# Shaping a nanobody against a Fis family regulator

The target is a Fis family transcriptional regulator from Pseudoalteromonas, or possibly one domain of it. The nanobody's site is a largely helical surface with an adjoining loop.

Target sequence: MTKTEKRLDKVIRVALTQACELAKEHVHEFSWLTHTADLKKLPQSLKVSCYCKELPITAEQTQLISSLIIKELSAKDLTINVKAISFLKE

Starting nanobody: EVQLVESGGGVVQPGGSLRLSCAASGFTFSTLWMYWYRQAAGIERELIASINTGGGTLYVDSVKGRFTISRDNSENTMYLQMNSLRAEDTGLYYCAALRISDDGDGKSYWGQGTLVTVSS

Structure prediction before any mutation:
């Protein structure tokens, strides 16, 4: 990876770690998340998968987790489309 | 464009209280997710509280029980009531908003911040 790509990779991991910790604290059904990204095609290539202990979760819970992901990424000047955030059973 | 203007910051002693306000304009306020972030010197901005469109709230552990986020949609204003202030609460407090468009893109907006200093 280039120096710029290493910085972007770290920034994404920091933002998503914060979103993950907040989601775990506020939504019991949420367990963890993963992401995929082509660092050369950001931000459009960024996708996030949220793993839950049970599905379905409520629309309010889904909106809370998605908003945390979007907002923490935005705090690092990164964007994500809400449709790139998926919810899966563990 | 959404515009956000914070007010209410100042200097206060430990144990004191402050109420921050965030006036919003340029969009339908009731449809915005609203946030307070703070930034201490040398540290990245951290989320401290949020309030969704339906009034549901989220707080980080370090402020739970001391801070209260609220919104008044008729005044296009969000508030942060800060009680039992500590030196570690010192920082620049940012109002922030999230607008999600019909095609799913999240647009974030940030105020310029209001300074809170907690010192003896």

Initially, the nanobody covers the target helix bearing Leu64, Ser67, Ile70 and Lys71, while CDR3 reaches target Asn81 and Val82. Numbering is sequential along each chain, rather than an antibody scheme.

All structures and outcomes here are computed, not measured. Each design is built from and compared with the best so far, called the reference.

## 1. p.Asp105Lys

In CDR3, p.Asp105Lys is predicted to diminish binding. The aspartate hydrogen-bonds to target Asn81, a role the longer, positive lysine may fill poorly. The variant cannot be placed reliably, and the starting design remains the reference.

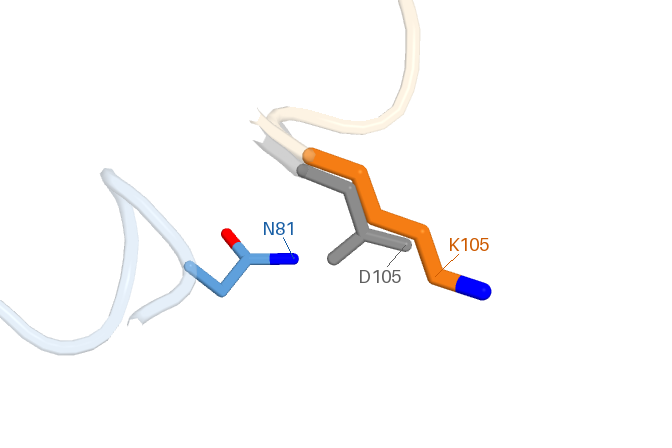
Binder p.Asp105Lys beside target Asn81, with the old side chain gray, the new one orange and target residues blue. In every panel, a dashed line is a polar contact in that particular model; a bond that most other predictions lack is treated as absent in the text.

## 2. p.Tyr35Arg

With p.Tyr35Arg in CDR1, predicted affinity falls sharply. The tyrosine rests against target Lys71, so arginine could bring like charges together, although its position is uncertain.

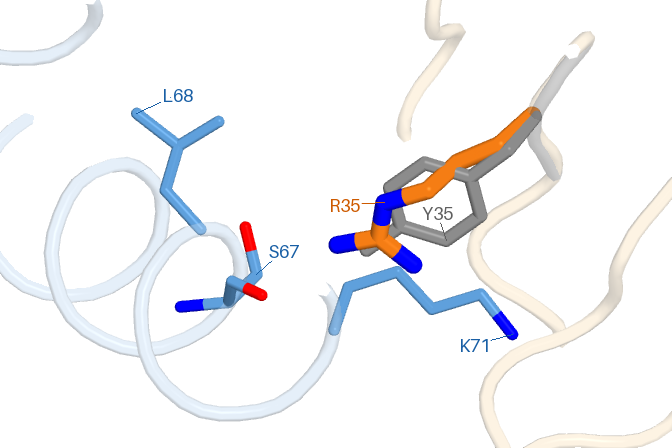
The p.Tyr35Arg variant overlaid on the reference pose, with target Ser67, Leu68 and Lys71.

## 3. p.Tyr109Pro

The CDR3 swap p.Tyr109Pro is predicted to be strongly deleterious. The tyrosine only grazes target Lys71, and the variant yields no dependable pose. Contacts explain little here; proline may distort the backbone at the loop's base.

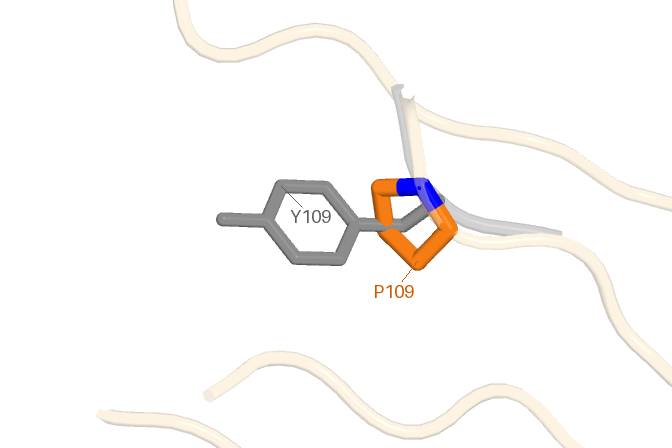
Binder p.Tyr109Pro, with no target residue near enough to draw.

## 4. p.Trp33Leu and p.Asp105Trp

Combining p.Trp33Leu in CDR1 with p.Asp105Trp in CDR3 makes the modelled interaction stronger. Position 105 trades its hydrogen bond to target Asn81 for packing across target Pro43, Gln44, Thr79, Ile80 and Asn81, a surface that seems to suit a broad ring.

Binder Trp33 lies against target Gln63, Leu64 and Ser67, whereas leucine only skims Gln63 and Ser67. Elsewhere, some contacts with target Ser67 and Lys71 disappear. This comparison cannot divide the credit, and both swaps enter the new reference.

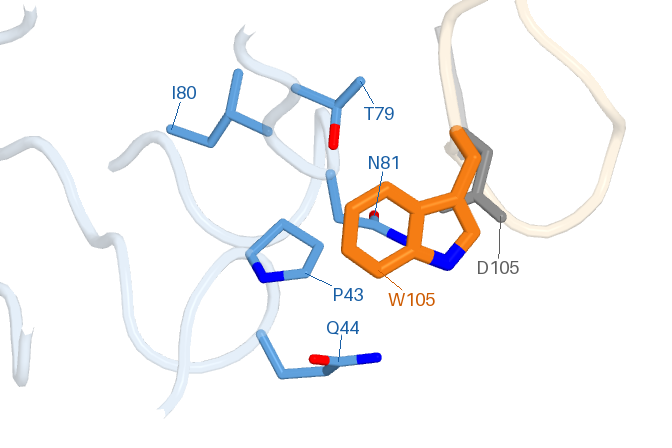
Binder p.Asp105Trp among target Pro43, Gln44, Thr79, Ile80 and Asn81.

## 5. p.Trp105Leu

Predicted affinity falls steeply with p.Trp105Leu. Of the patch that tryptophan covers, leucine just reaches target Asn81. Binder Leu98 and Trp110 regain helix contacts without making up the loss, suggesting that hydrophobicity alone is insufficient at 105.

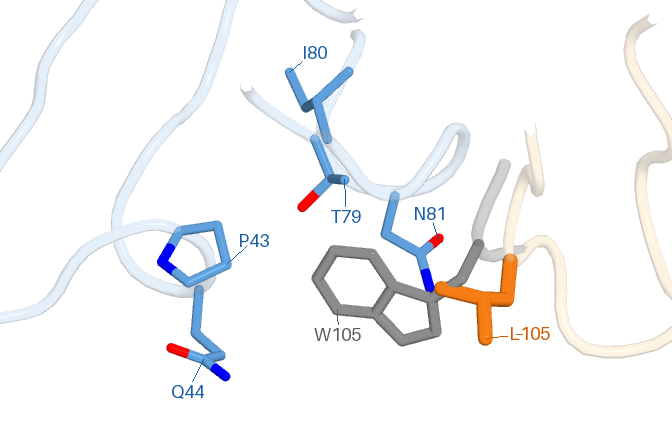
Binder p.Trp105Leu with target Pro43, Gln44 and Thr79 to Asn81.

## 6. p.Gly104Leu

Next door in CDR3, p.Gly104Leu weakens the modelled interaction. Leucine keeps glycine's main-chain hydrogen bond with target Val82 and adds packing against Val82 and Lys83. The contacts therefore do not explain the loss; the loop may need glycine's backbone freedom.

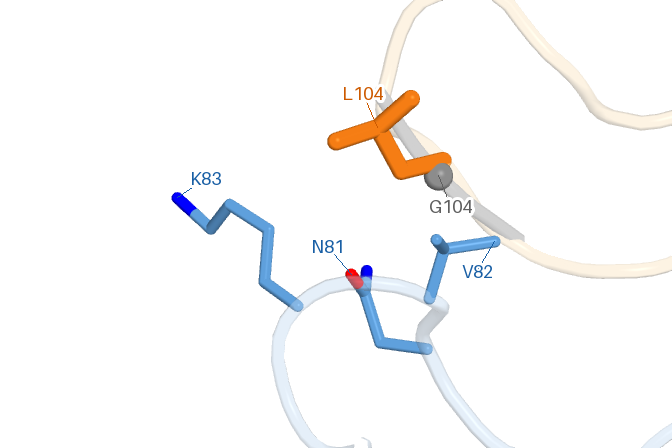
Binder p.Gly104Leu beside target Asn81, Val82 and Lys83.

## 7. p.Gly104Ala

The smaller swap p.Gly104Ala is predicted to diminish binding greatly. Without a trustworthy pose, the fate of the bond to target Val82 is unknown. Since alanine fares worse than leucine, losing glycine probably matters more than adding bulk.

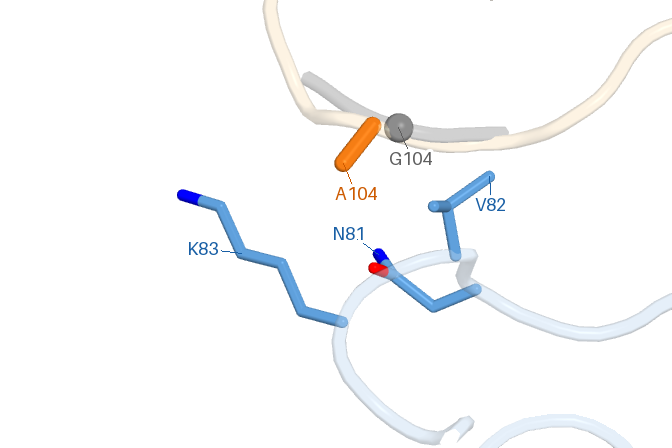
Binder p.Gly104Ala beside target Asn81, Val82 and Lys83.

## 8. p.Gly106Arg

With p.Gly106Arg in CDR3, the modelled interaction gets much weaker. The glycine lightly brushes target Ile70, Thr79 and Ile80. A long, charged side chain may crowd this spot or reshape the loop, but the variant's geometry is unresolved.

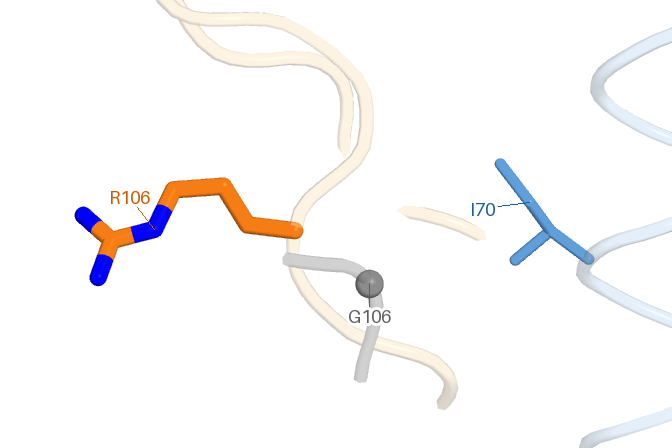
Binder p.Gly106Arg near target Ile70.

## 9. p.Leu98Phe

Also in CDR3, p.Leu98Phe is predicted to be highly deleterious. Leucine makes a nonpolar contact with target Ile70. The larger, rigid ring may not fit there, though no reliable structure confirms this.

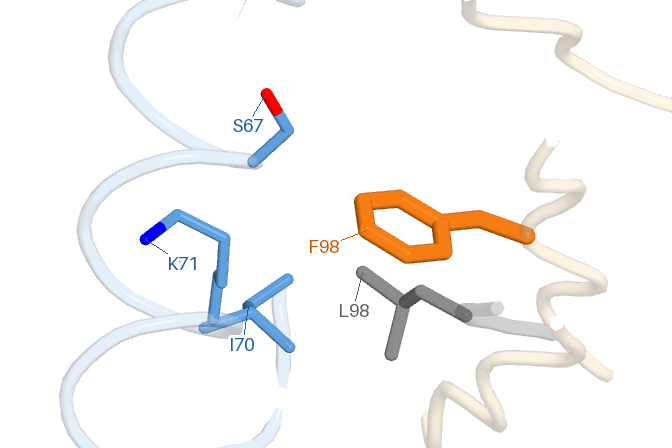
Binder p.Leu98Phe with target Ser67, Ile70 and Lys71.

## 10. p.Trp105Asn

Back at position 105, p.Trp105Asn lowers predicted affinity. Broad packing gives way to a hydrogen bond with target Asn81, while binder Leu98 and Trp110 recover helix contacts. That bond may explain why asparagine costs less than leucine. The reference keeps tryptophan.

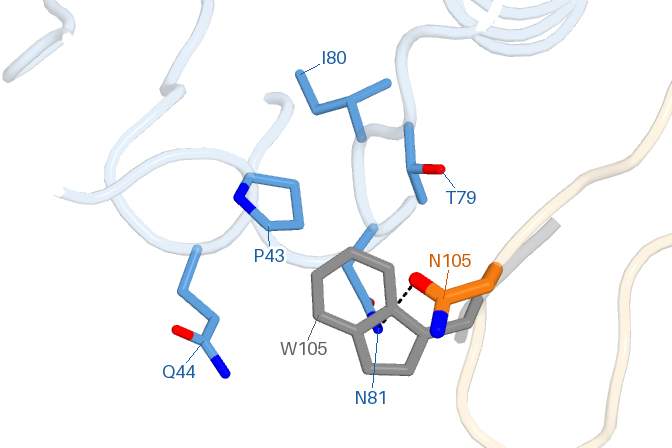
Binder p.Trp105Asn with target Pro43, Gln44 and Thr79 to Asn81.

## 11. p.Ala96Thr

At the start of CDR3, p.Ala96Thr is predicted to boost binding. Alanine scarcely reaches target Lys71, whereas threonine both packs against it and hydrogen-bonds to it. A methyl and a hydroxyl plausibly complement lysine's nonpolar stem and polar tip. This design becomes the reference.

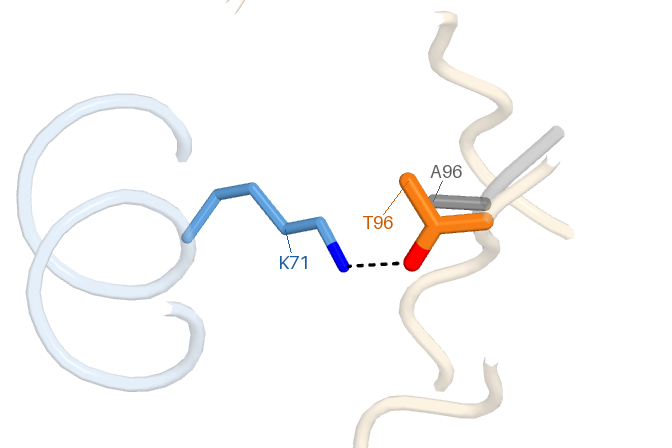
Binder p.Ala96Thr beside target Lys71.

## 12. p.Thr96Asp

At the same position, p.Thr96Asp makes predicted affinity fall sharply. Aspartate still packs against target Lys71 and replaces the hydrogen bond with a salt bridge. However, binder Tyr37 loses target Glu72 and Ala75, amid other rearrangements. Burying a charge may cost more than the pairing returns, and threonine stays.

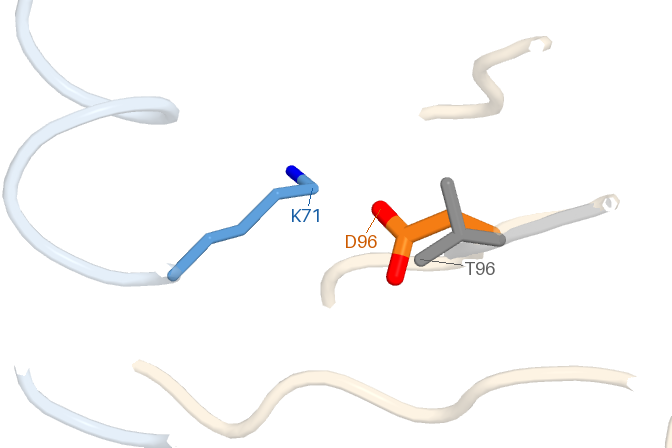
Binder p.Thr96Asp at target Lys71, with the old binder overlaid on the new pose.

## 13. p.Tyr35His

The CDR1 swap p.Tyr35His is predicted to be deleterious. Histidine retains the contact with target Lys71, and binder Asn52 gains a bond to target Gln63, but binder Tyr37 and Leu58 give up contacts with target Glu72, Ala75 and His26. The smaller ring seems a partial substitute for tyrosine, though a closer one than arginine.

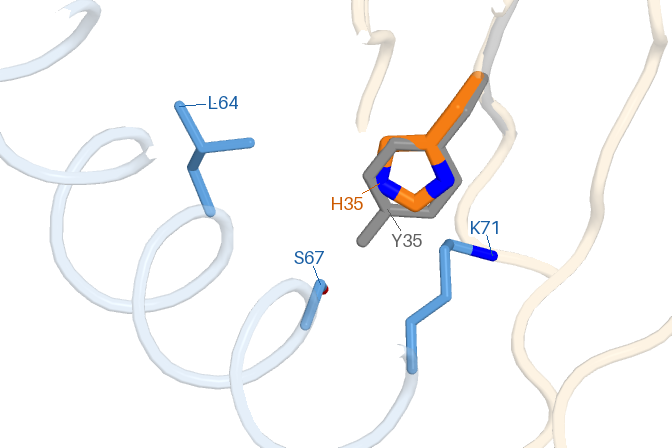
Binder p.Tyr35His with target Leu64, Ser67 and Lys71, the old binder overlaid on the new pose.

## 14. p.Asp103Glu

The modelled interaction gets weaker with p.Asp103Glu in CDR3. Both residues make a backbone hydrogen bond to target Asn81, so local contacts offer no explanation. Farther away, CDR1 gains helix contacts while binder Leu58 loses target His26 and Leu68.

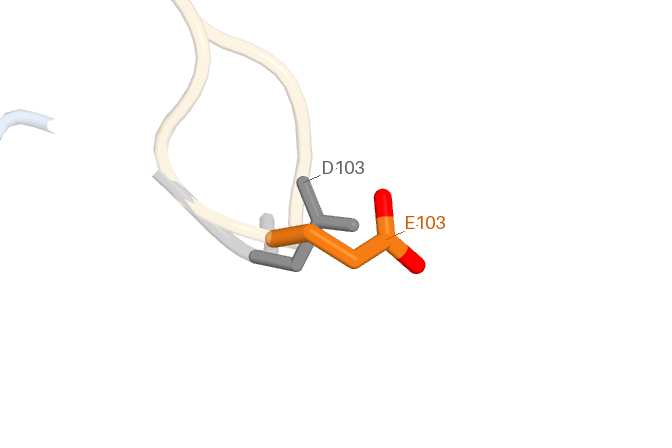
Binder p.Asp103Glu, with no target residue near enough to draw.

## 15. p.Tyr35Arg and p.Leu58Tyr

Together, p.Tyr35Arg in CDR1 and p.Leu58Tyr in CDR2 are predicted to diminish binding severely. In the reference, Tyr35 meets target Lys71 and Leu58 meets target His26 and Leu68; the variant has no credible placement. Arginine alone already causes a large loss, so the effect of tyrosine at 58 is unknown.

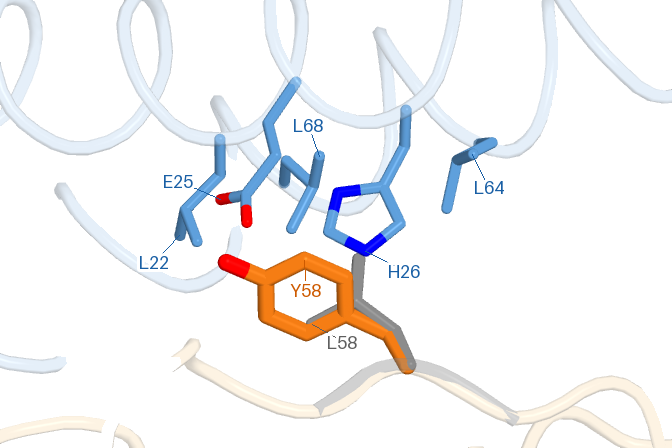
Binder p.Leu58Tyr overlaid on the reference pose, near target His26, Leu64 and Leu68.

## 16. p.Leu58Thr

Predicted affinity falls with p.Leu58Thr in CDR2. Leucine's packing against target His26 and Leu68 becomes glancing contact with His26 and Leu64, and contacts around target Lys71 rearrange. Threonine is probably too short and polar for this patch.

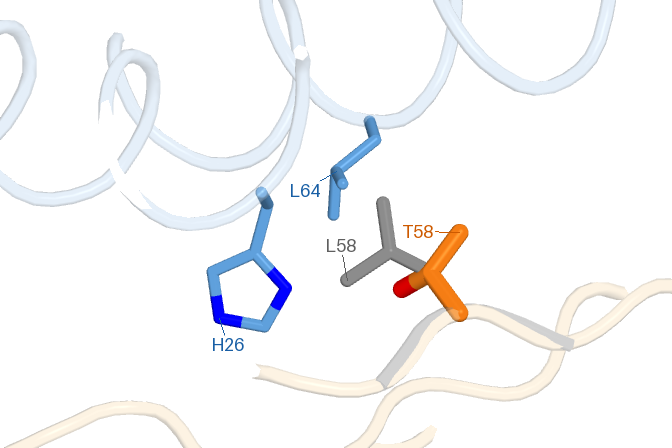
Binder p.Leu58Thr with target His26 and Leu64, the old binder overlaid on the new pose.

## 17. p.Ser108Leu

With p.Ser108Leu in CDR3, predicted affinity rises greatly. Serine hydrogen-bonds to target Lys71 and Ser74; leucine instead nestles against Ile70 and Lys71, plausibly burying more nonpolar surface.

The pose also shifts, which may contribute. Binder Tyr35 moves from target Lys71 to Ser67, binder Leu47 meets target Leu64, and binder Asn52 bonds to target Glu60, while binder Tyr37 releases target Glu72 and Ala75. This design is the new reference.

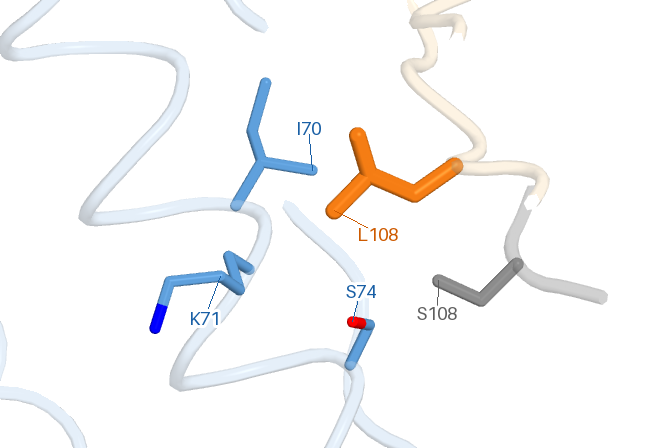
Binder p.Ser108Leu with target Ile70, Lys71 and Ser74.

## 18. p.Gly56Tyr and p.Thr57Asp

Pairing p.Gly56Tyr with p.Thr57Asp in CDR2 makes the modelled interaction much weaker. Both original residues brush target Glu60. Afterwards, tyrosine grazes target His26 and Leu64, and aspartate has no consistent partner. The pose moves again, undoing the contacts just gained by binder Tyr35, Leu47 and Asn52. Neither swap can be blamed separately, and neither is kept.

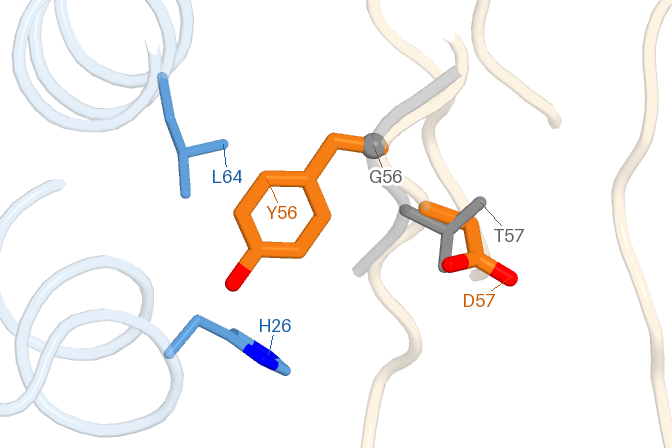
Binder p.Gly56Tyr and p.Thr57Asp near target His26 and Leu64, the old binder overlaid on the new pose.

## What this target wants from a binder

Design 17 is the overall best, carrying p.Trp33Leu, p.Ala96Thr, p.Asp105Trp and p.Ser108Leu. Its interface is confidently modelled, and its predicted binding is far stronger than at the start.

Final nanobody: EVQLVESGGGVVQPGGSLRLSCAASGFTFSTLLMYWYRQAAGIERELIASINTGGGTLYVDSVKGRFTISRDNSENTMYLQMNSLRAEDTGLYYCTALRISDDGWGKLYWGQGTLVTVSS

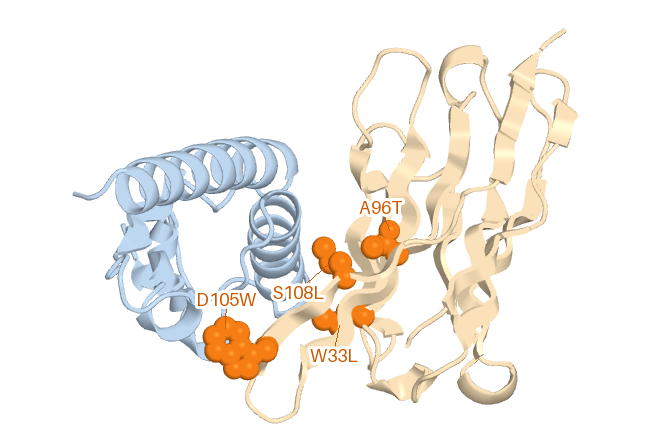
The final complex, with the target pale blue, the binder pale orange and side chains that differ from the start as orange spheres.

At the target's loop, the predictions favor a broad aromatic side chain at binder 105, spanning target Pro43, Gln44 and Thr79 to Asn81. Beside it, binder Asp103 and Gly104 supply backbone hydrogen bonds to target Asn81 and Val82, and glycine is preferred at both 104 and 106.

Around target Ser67, Ile70 and Lys71, they favor uncharged binder residues: leucine at 98 and 108, a small polar threonine at 96 and tyrosine at 35. Framework Tyr37 and Trp110 also cover target Lys71, while binder Leu47 and Leu58 cover target Leu64 and binder Asn52 bonds to target Glu60 and Gln63.

The predictions argue against arginine at binder 35 or 106, aspartate at 96, phenylalanine at 98, glutamate at 103, proline at 109 and smaller side chains at 35, 58 or 105. Even an added salt bridge or extra packing can accompany weaker predicted binding, so each swap is best judged across the whole interface.